The target is COP9 signalosome complex subunit 7a from Neoptera, a group of winged insects, and the sequence used may be just one domain of it. The site is mostly helical, with a few adjoining loop residues, and the binder is a 122-residue nanobody. Structures and binding outcomes here are all computed, with no experiment behind them.

Target: MTNMKDSATTTASSSSNPLEQFVLLAKSAKGAAAMELIRQVLSAPGVHVFGELLDMPNIKELENGPNINYYRTLKLFAYGTYRQYLENKDQLLELSIAEKKKLQHLTIVTLATKLKVRFL

Starting nanobody: QVQLVESGGGSVQAGGSLRLSCAASGSISGILVMGWYRQAPGKQRELVAAIALLGNTKYADFVKGRFTISRDNAKNTVYLQMNSLKPEDTAVYYCKAGLFSYGSGELLGDYWGQGTQVTVSS

This is the structural model for those sequences.
Amino acid sequence: MTNMKDSATTTASSSSNPLEQFVLLAKSAKGAAAMELIRQVLSAPGVHVFGELLDMPNIKELENGPNINYYRTLKLFAYGTYRQYLENKDQLLELSIAEKKKLQHLTIVTLATKLKVRFL
Amino acid sequence: QVQLVESGGGSVQAGGSLRLSCAASGSISGILVMGWYRQAPGKQRELVAAIALLGNTKYADFVKGRFTISRDNAKNTVYLQMNSLKPEDTAVYYCKAGLFSYGSGELLGDYWGQGTQVTVSS
């Protein structure tokens, strides 16, 4: 009867937590759906699950296709800086004002962390 | 089958407020984005506001801080709080939802409500 994991875990998926719902969607998303979810996470306030998304097989598939700019931009948010965005714009998604501000804030934290480590 | 049911439209004087609601019902997969479009007579349908699953929002330039979109993911409902209404806001307002299939991993396309009339008199 219950040959679908989603139906077997309906109670768990009934969680109202938007991040939990997003992660569930991301695990199954392909093609255009995966690209949409990446766009949402880049601009979402207070959301930082970039590395987790990069490790999902369906997200990694974008690296081997015509939509690699989505994958590259997600990787930039996970591990890169705003300077790297400016240097590589033609290989990345065009960022909105909100997405640029988020990346700039992420960069400030990264640089502050590196500076702190240098003085220890 | 997915149905979008709008409510909260009506007539109001300039400067007034209205709150639109749109509830999605039926066989709900995943809802990636919900939002509001409007169409005045003789004009093309245009985006008013949209909100994604994680709460990120987009507003048309003409909104200028007067409208606020929000969503209740547990109820699959989107709201549009419209303040400082102007006669130029008179239009039919349509709810839109972009859906996702967990089974196929693909987008199911966009679903539209039947629209609700908003009339702002000077």

Numbering runs sequentially along each chain and follows no antibody scheme. At the start, the nanobody's CDR1 meets target L37 and Q40, CDR2 covers a largely hydrophobic patch around target F22, and CDR3 lies along target L24 to A33. Each trial makes one nanobody mutation in the working design, meaning the best so far.

Once I28V is in the sequence, predicted affinity is about the same. Neither side chain at this CDR1 position keeps steady contact with the target, so trimming a methyl group probably matters little. The starting sequence remains the working design.

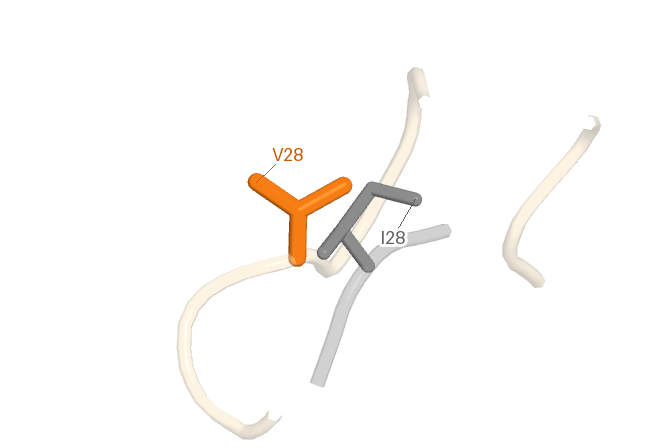
I28V, with no target residue near enough to draw; the close-ups show old side chains in gray, new ones in orange and target residues in blue. Each close-up shows one of several predicted models, with close polar atoms joined by dashes; some don't hold up in repeat predictions, and the text doesn't count them.

The binder is next changed by L32S, and predicted binding is severely impaired. In CDR1, L32 rests against target L37 while its backbone hydrogen-bonds to target Q40. The serine variant has no reliable docked position. Presumably a small polar side chain cannot replace the leucine-to-leucine packing, and L32 stays.

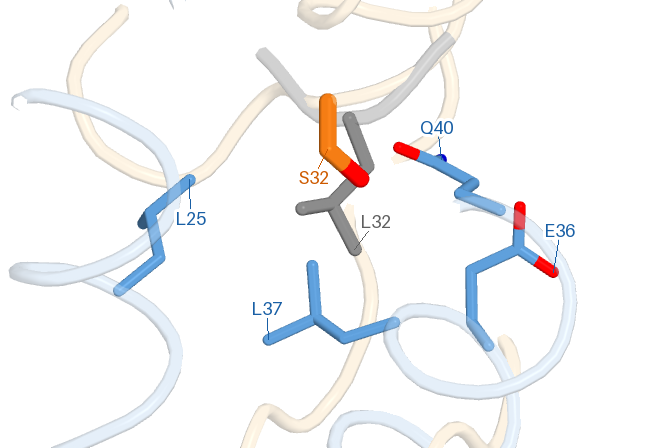
L32S overlaid on the earlier pose, with target L25, E36, L37 and Q40.

As for Y102L, the binder is predicted to end up binding better. The CDR3 tyrosine lies against target L24 and L25, whereas leucine only grazes L25 and S28. The gains appear elsewhere: binder L32 reaches target A33, and binder L53 picks up target L25 and a backbone hydrogen bond to Q40. Removing the ring may let the other loops settle closer. Y102L joins the working design.

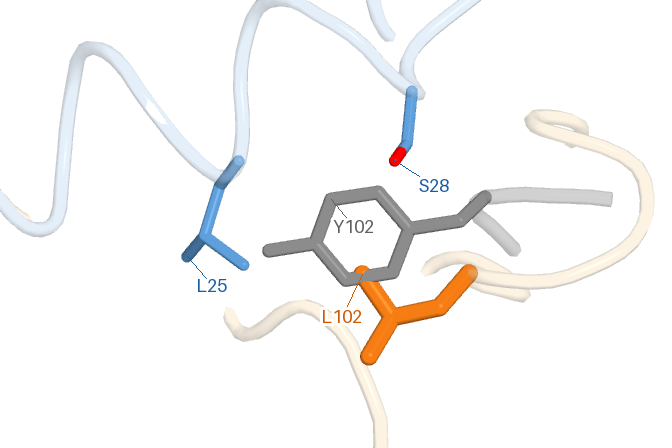
Y102L beside target L25 and S28, with the previous binder superimposed on the new pose.

G103E likely makes the binder neither tighter nor looser than the working design. This CDR3 position has no lasting target contact as glycine or glutamate, so the charge finds no partner. Binder L107 loses its contact with target A33, apparently at little cost. The mutation is not kept.

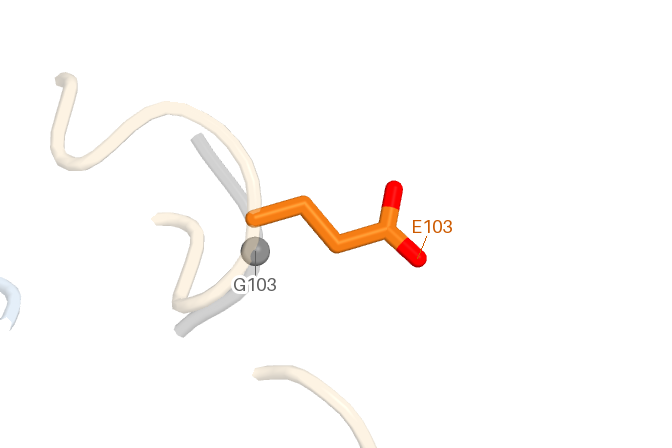
G103E, with no target residue within drawing range.

With L53Q, the binder is expected to hold the target far less strongly. L53 in CDR2 sits against target F22 and L25, and its backbone bonds to Q40. With glutamine, no dependable pose emerges. The backbone could in principle still make that bond, so the likelier problem is a polar amide on a greasy surface. L53 is retained.

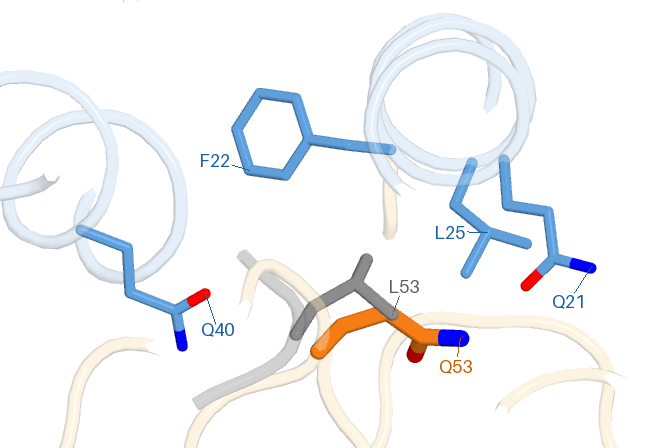
L53Q placed on the earlier pose, with target Q21, F22, L25 and Q40.

Once F100L is in place, predicted affinity is much lower. This CDR3 phenylalanine spans target L25, S28, A29 and A33, and the leucine variant cannot be placed with confidence. Small target residues like these leave room for a broad ring, which leucine probably cannot fill. The working design keeps F100.

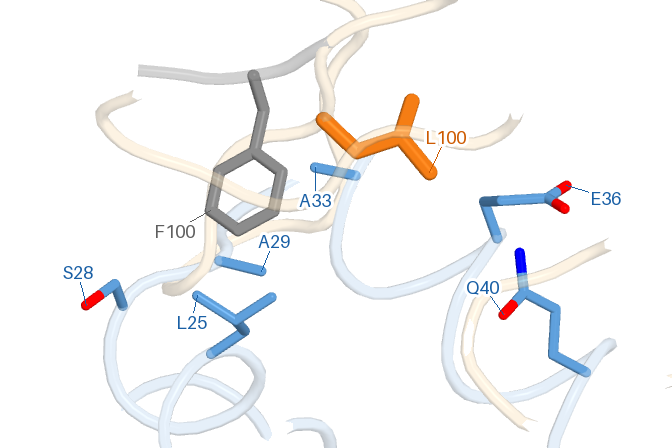
F100L overlaid on the earlier pose, with target L25, S28, A29, A33, E36 and Q40.

The next mutation is A52I, and what follows is a large impairment in predicted binding. A52 in CDR2 tucks against target Q40, while the isoleucine variant finds no convincing pose. A bulky, β-branched hydrocarbon may be awkward beside that polar residue. The mutation is dropped.

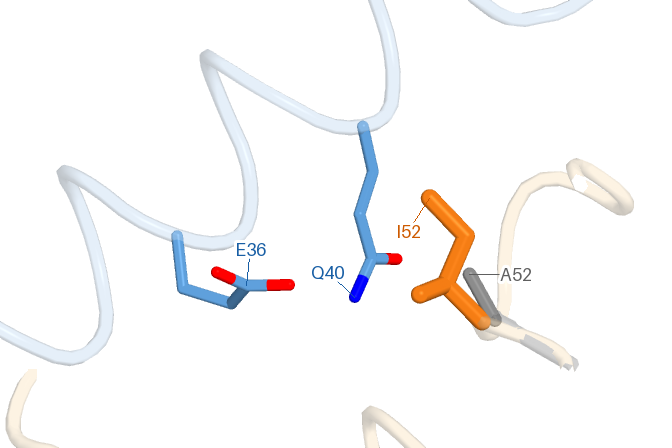
A52I superimposed on the earlier pose, next to target E36 and Q40.

As for L54F, modelled binding ends up far worse. L54 in CDR2 nestles among target L19, F22, V41, A44 and V47, and phenylalanine leaves the complex without a trustworthy pose. The pocket is hydrophobic, but a rigid ring is probably the wrong size or shape for it. L54 stays.

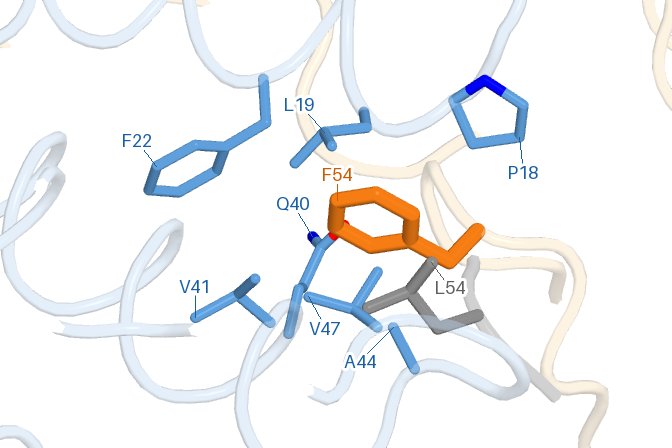
L54F among target P18, L19, F22, Q40, V41, A44 and V47.

G105F likely makes for a much looser binder. G105 in CDR3 forms a backbone-to-backbone hydrogen bond with target K30. The variant docks differently, with F105 against target Y82, Q104, T107 and I108. Those contacts belong to another pose, which suggests the ring does not fit the original one. Glycine is kept.

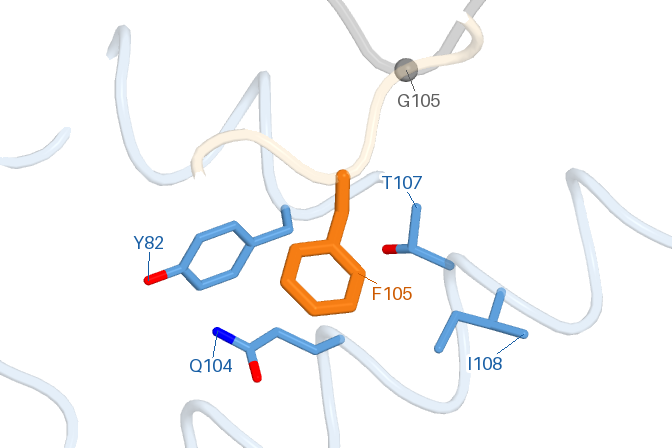
G105F with target Y82, Q104, T107 and I108, the previous binder superimposed on the new pose.

If the binder carries L54Y, it is predicted to bind far less strongly. Leucine's fit between target L19, F22, V41, A44 and V47 again gives way to an uncertain pose. Tyrosine brings the same ring as phenylalanine, plus a hydroxyl that is generally costly to bury. The working design is unchanged.

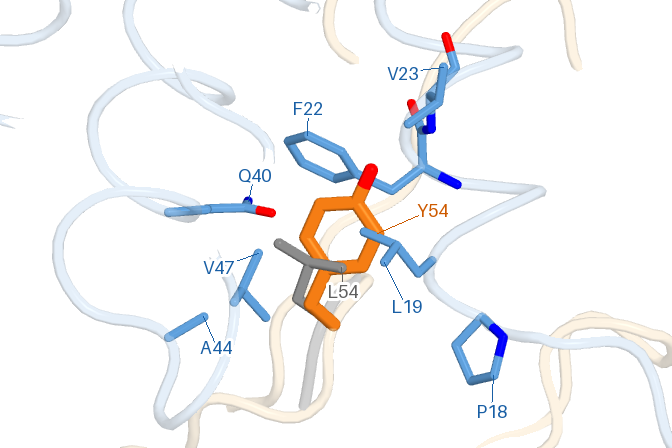
L54Y overlaid on the earlier pose, with target P18, L19, F22, V23, Q40, A44 and V47.

Once L102I is introduced, computed affinity is essentially unchanged. Isoleucine presses on target L25 and S28, which leucine only brushes, but binder L53 loses its contact with L25. The two effects may cancel, and the working design keeps L102.

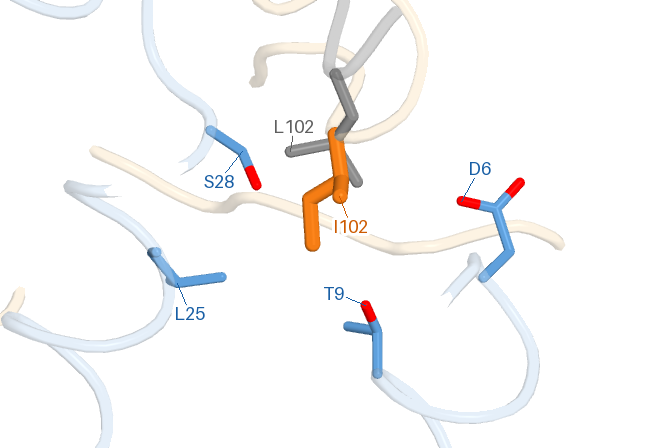
L102I with target D6, T9, L25 and S28.

The binder is changed by F100Y, and predicted binding is impaired. Like phenylalanine, tyrosine lies against target L25, A29 and A33, and it adds hydrogen bonds to S28 and the backbones of L25 and A29. Binder L102 also gains packing on target L25. However, binder L32 loses target A33 and binder L53 loses target L25. Accommodating the hydroxyl may cost more in neighboring packing than its bonds repay, so F100 stays.

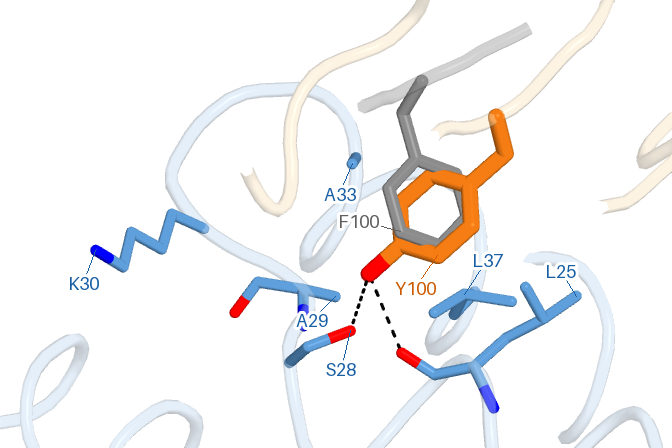
F100Y with target L25, S28, A29, K30, A33 and L37.

As for G105D, predicted binding ends up much worse. In place of glycine's backbone bond to target K30, there is no reliable pose at all. One might expect aspartate to pair with the lysine, but the close backbone approach may leave no room for a side chain. It is not adopted.

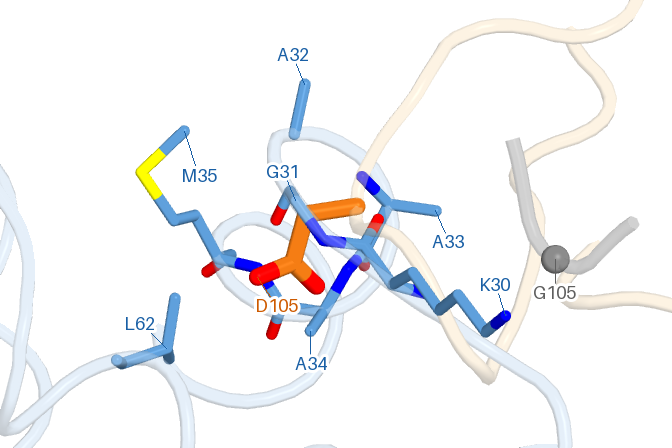
G105D placed on the earlier pose, with target K30 through M35 and L62.

F100G likely gives a far looser binder than the working design. It removes the whole side chain covering target L25, S28, A29 and A33, and no credible pose remains. Glycine may also make the loop floppier. F100 is retained, and since tyrosine costs less than leucine or glycine, the ring seems to be what matters most.

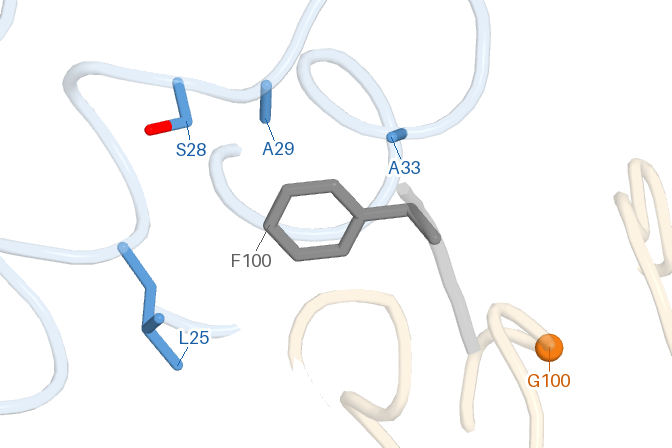
F100G overlaid on the earlier pose, with target L25, S28, A29 and A33.

With G105W, the binder is expected to bind much less strongly. The variant has no well-defined pose to preserve the backbone bond to target K30. Aromatic and acidic replacements both fare badly, which points to a need for glycine's small size or backbone freedom. G105 remains.

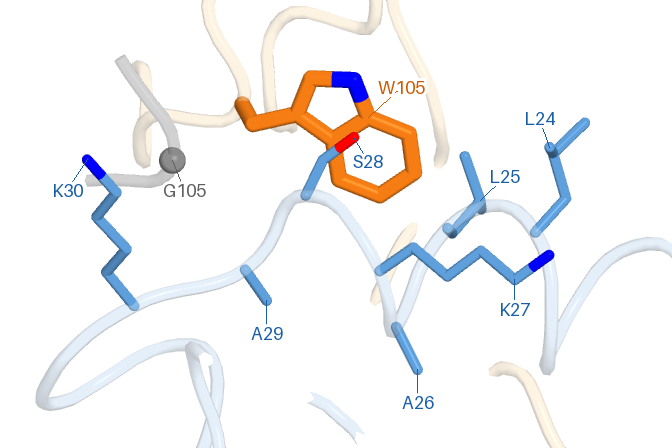
G105W superimposed on the earlier pose, with target L24 through K30.

Once L54A is in the sequence, predicted affinity is far lower. Alanine cannot be expected to fill the space between target L19, F22, V41, A44 and V47, and the pose becomes unreliable. Together with the aromatic variants, this suggests a pocket sized for leucine, which stays.

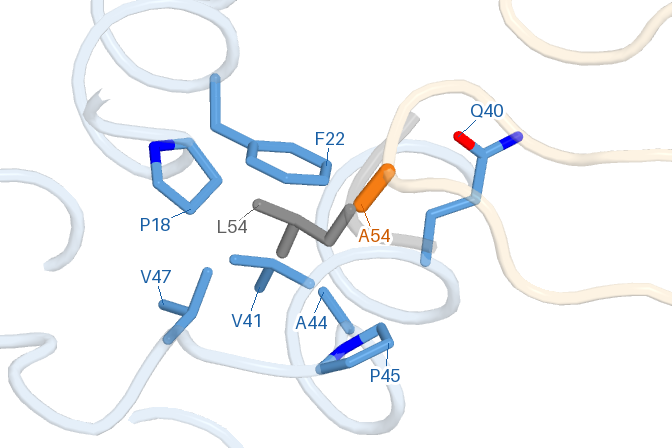
L54A with target P18, F22, Q40, V41, A44, P45 and V47.

The binder is changed by V33T, and predicted binding is enhanced. The CDR1 valine makes no steady target contact, whereas the similarly shaped threonine hydrogen-bonds to target Q40. Binder L32 loses its contact with target A33 and its backbone bond to Q40, and binder N56 loses its bond to the Q40 backbone. The new bond may be better placed, though the contacts alone do not explain the net gain. V33T is carried forward.

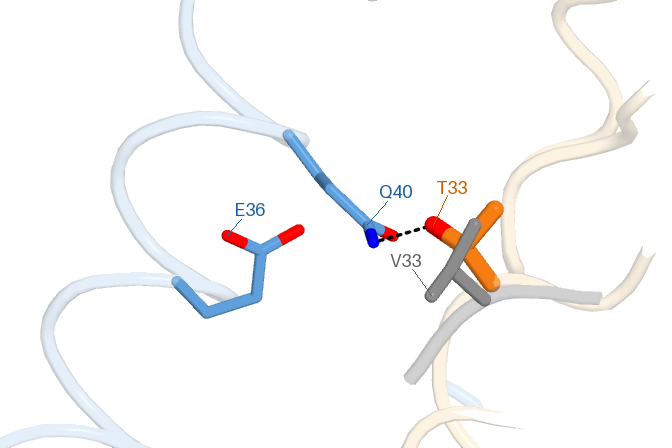
V33T next to target E36 and Q40.

As for A52E, the binder ends up binding better in the prediction. Glutamate keeps alanine's contact with target Q40 and adds a salt bridge to target R39, which apparently outweighs the like charge of nearby target E36. Set against isoleucine, this suggests the position accepts a larger side chain if it is flexible and suitably charged, although isoleucine was tried without T33. A52E enters the working design.

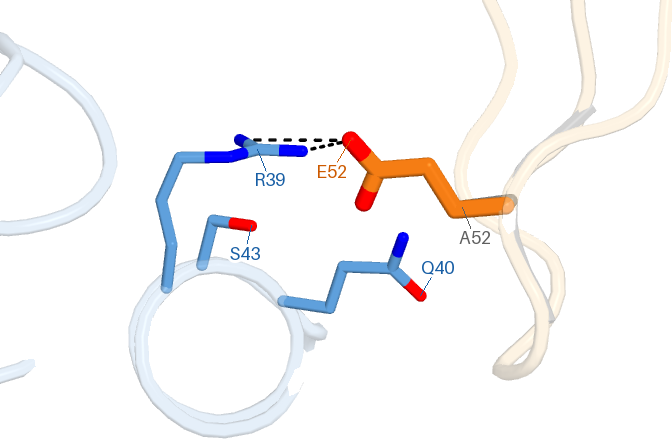
A52E with target R39, Q40 and S43.

The best design overall combines Y102L, V33T and A52E. It has a confidently modelled interface and is predicted to bind far better than the start.

Final nanobody: QVQLVESGGGSVQAGGSLRLSCAASGSISGILTMGWYRQAPGKQRELVAAIELLGNTKYADFVKGRFTISRDNAKNTVYLQMNSLKPEDTAVYYCKAGLFSLGSGELLGDYWGQGTQVTVSS

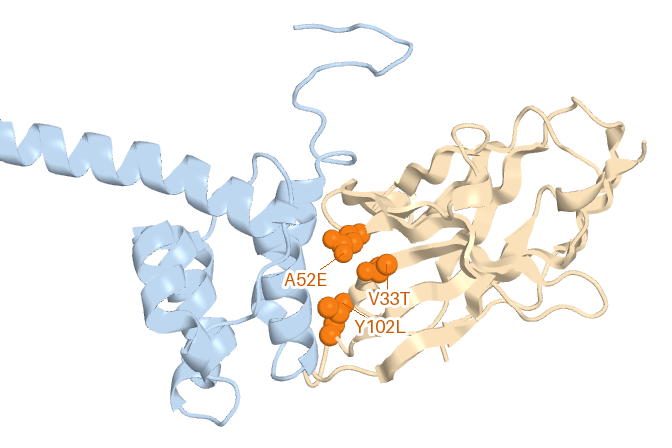
The final complex, with the target in pale blue, the nanobody in pale orange and side chains that differ from the start as orange spheres.

For this target, the predictions favor a closely fitted hydrophobic core. On the binder, that means L54 in the pocket around target F22 and V41, L53 over target F22 and L25, L32 against target L37, and the F100 ring across target L25, S28, A29 and A33. They also favor glycine at binder 105, where the backbone meets target K30, and leucine or isoleucine over tyrosine at 102. The polar part of the site suits matching partners, with binder T33 bonding to target Q40 and binder E52 pairing with target R39.

The changes they disfavor are polar replacements at binder 32 or 53, rings or alanine at 54, losing or hydroxylating the ring at 100, isoleucine at 52, and adding a side chain at 105. The mutations tried at 28 and 103, away from the target, make little predicted difference.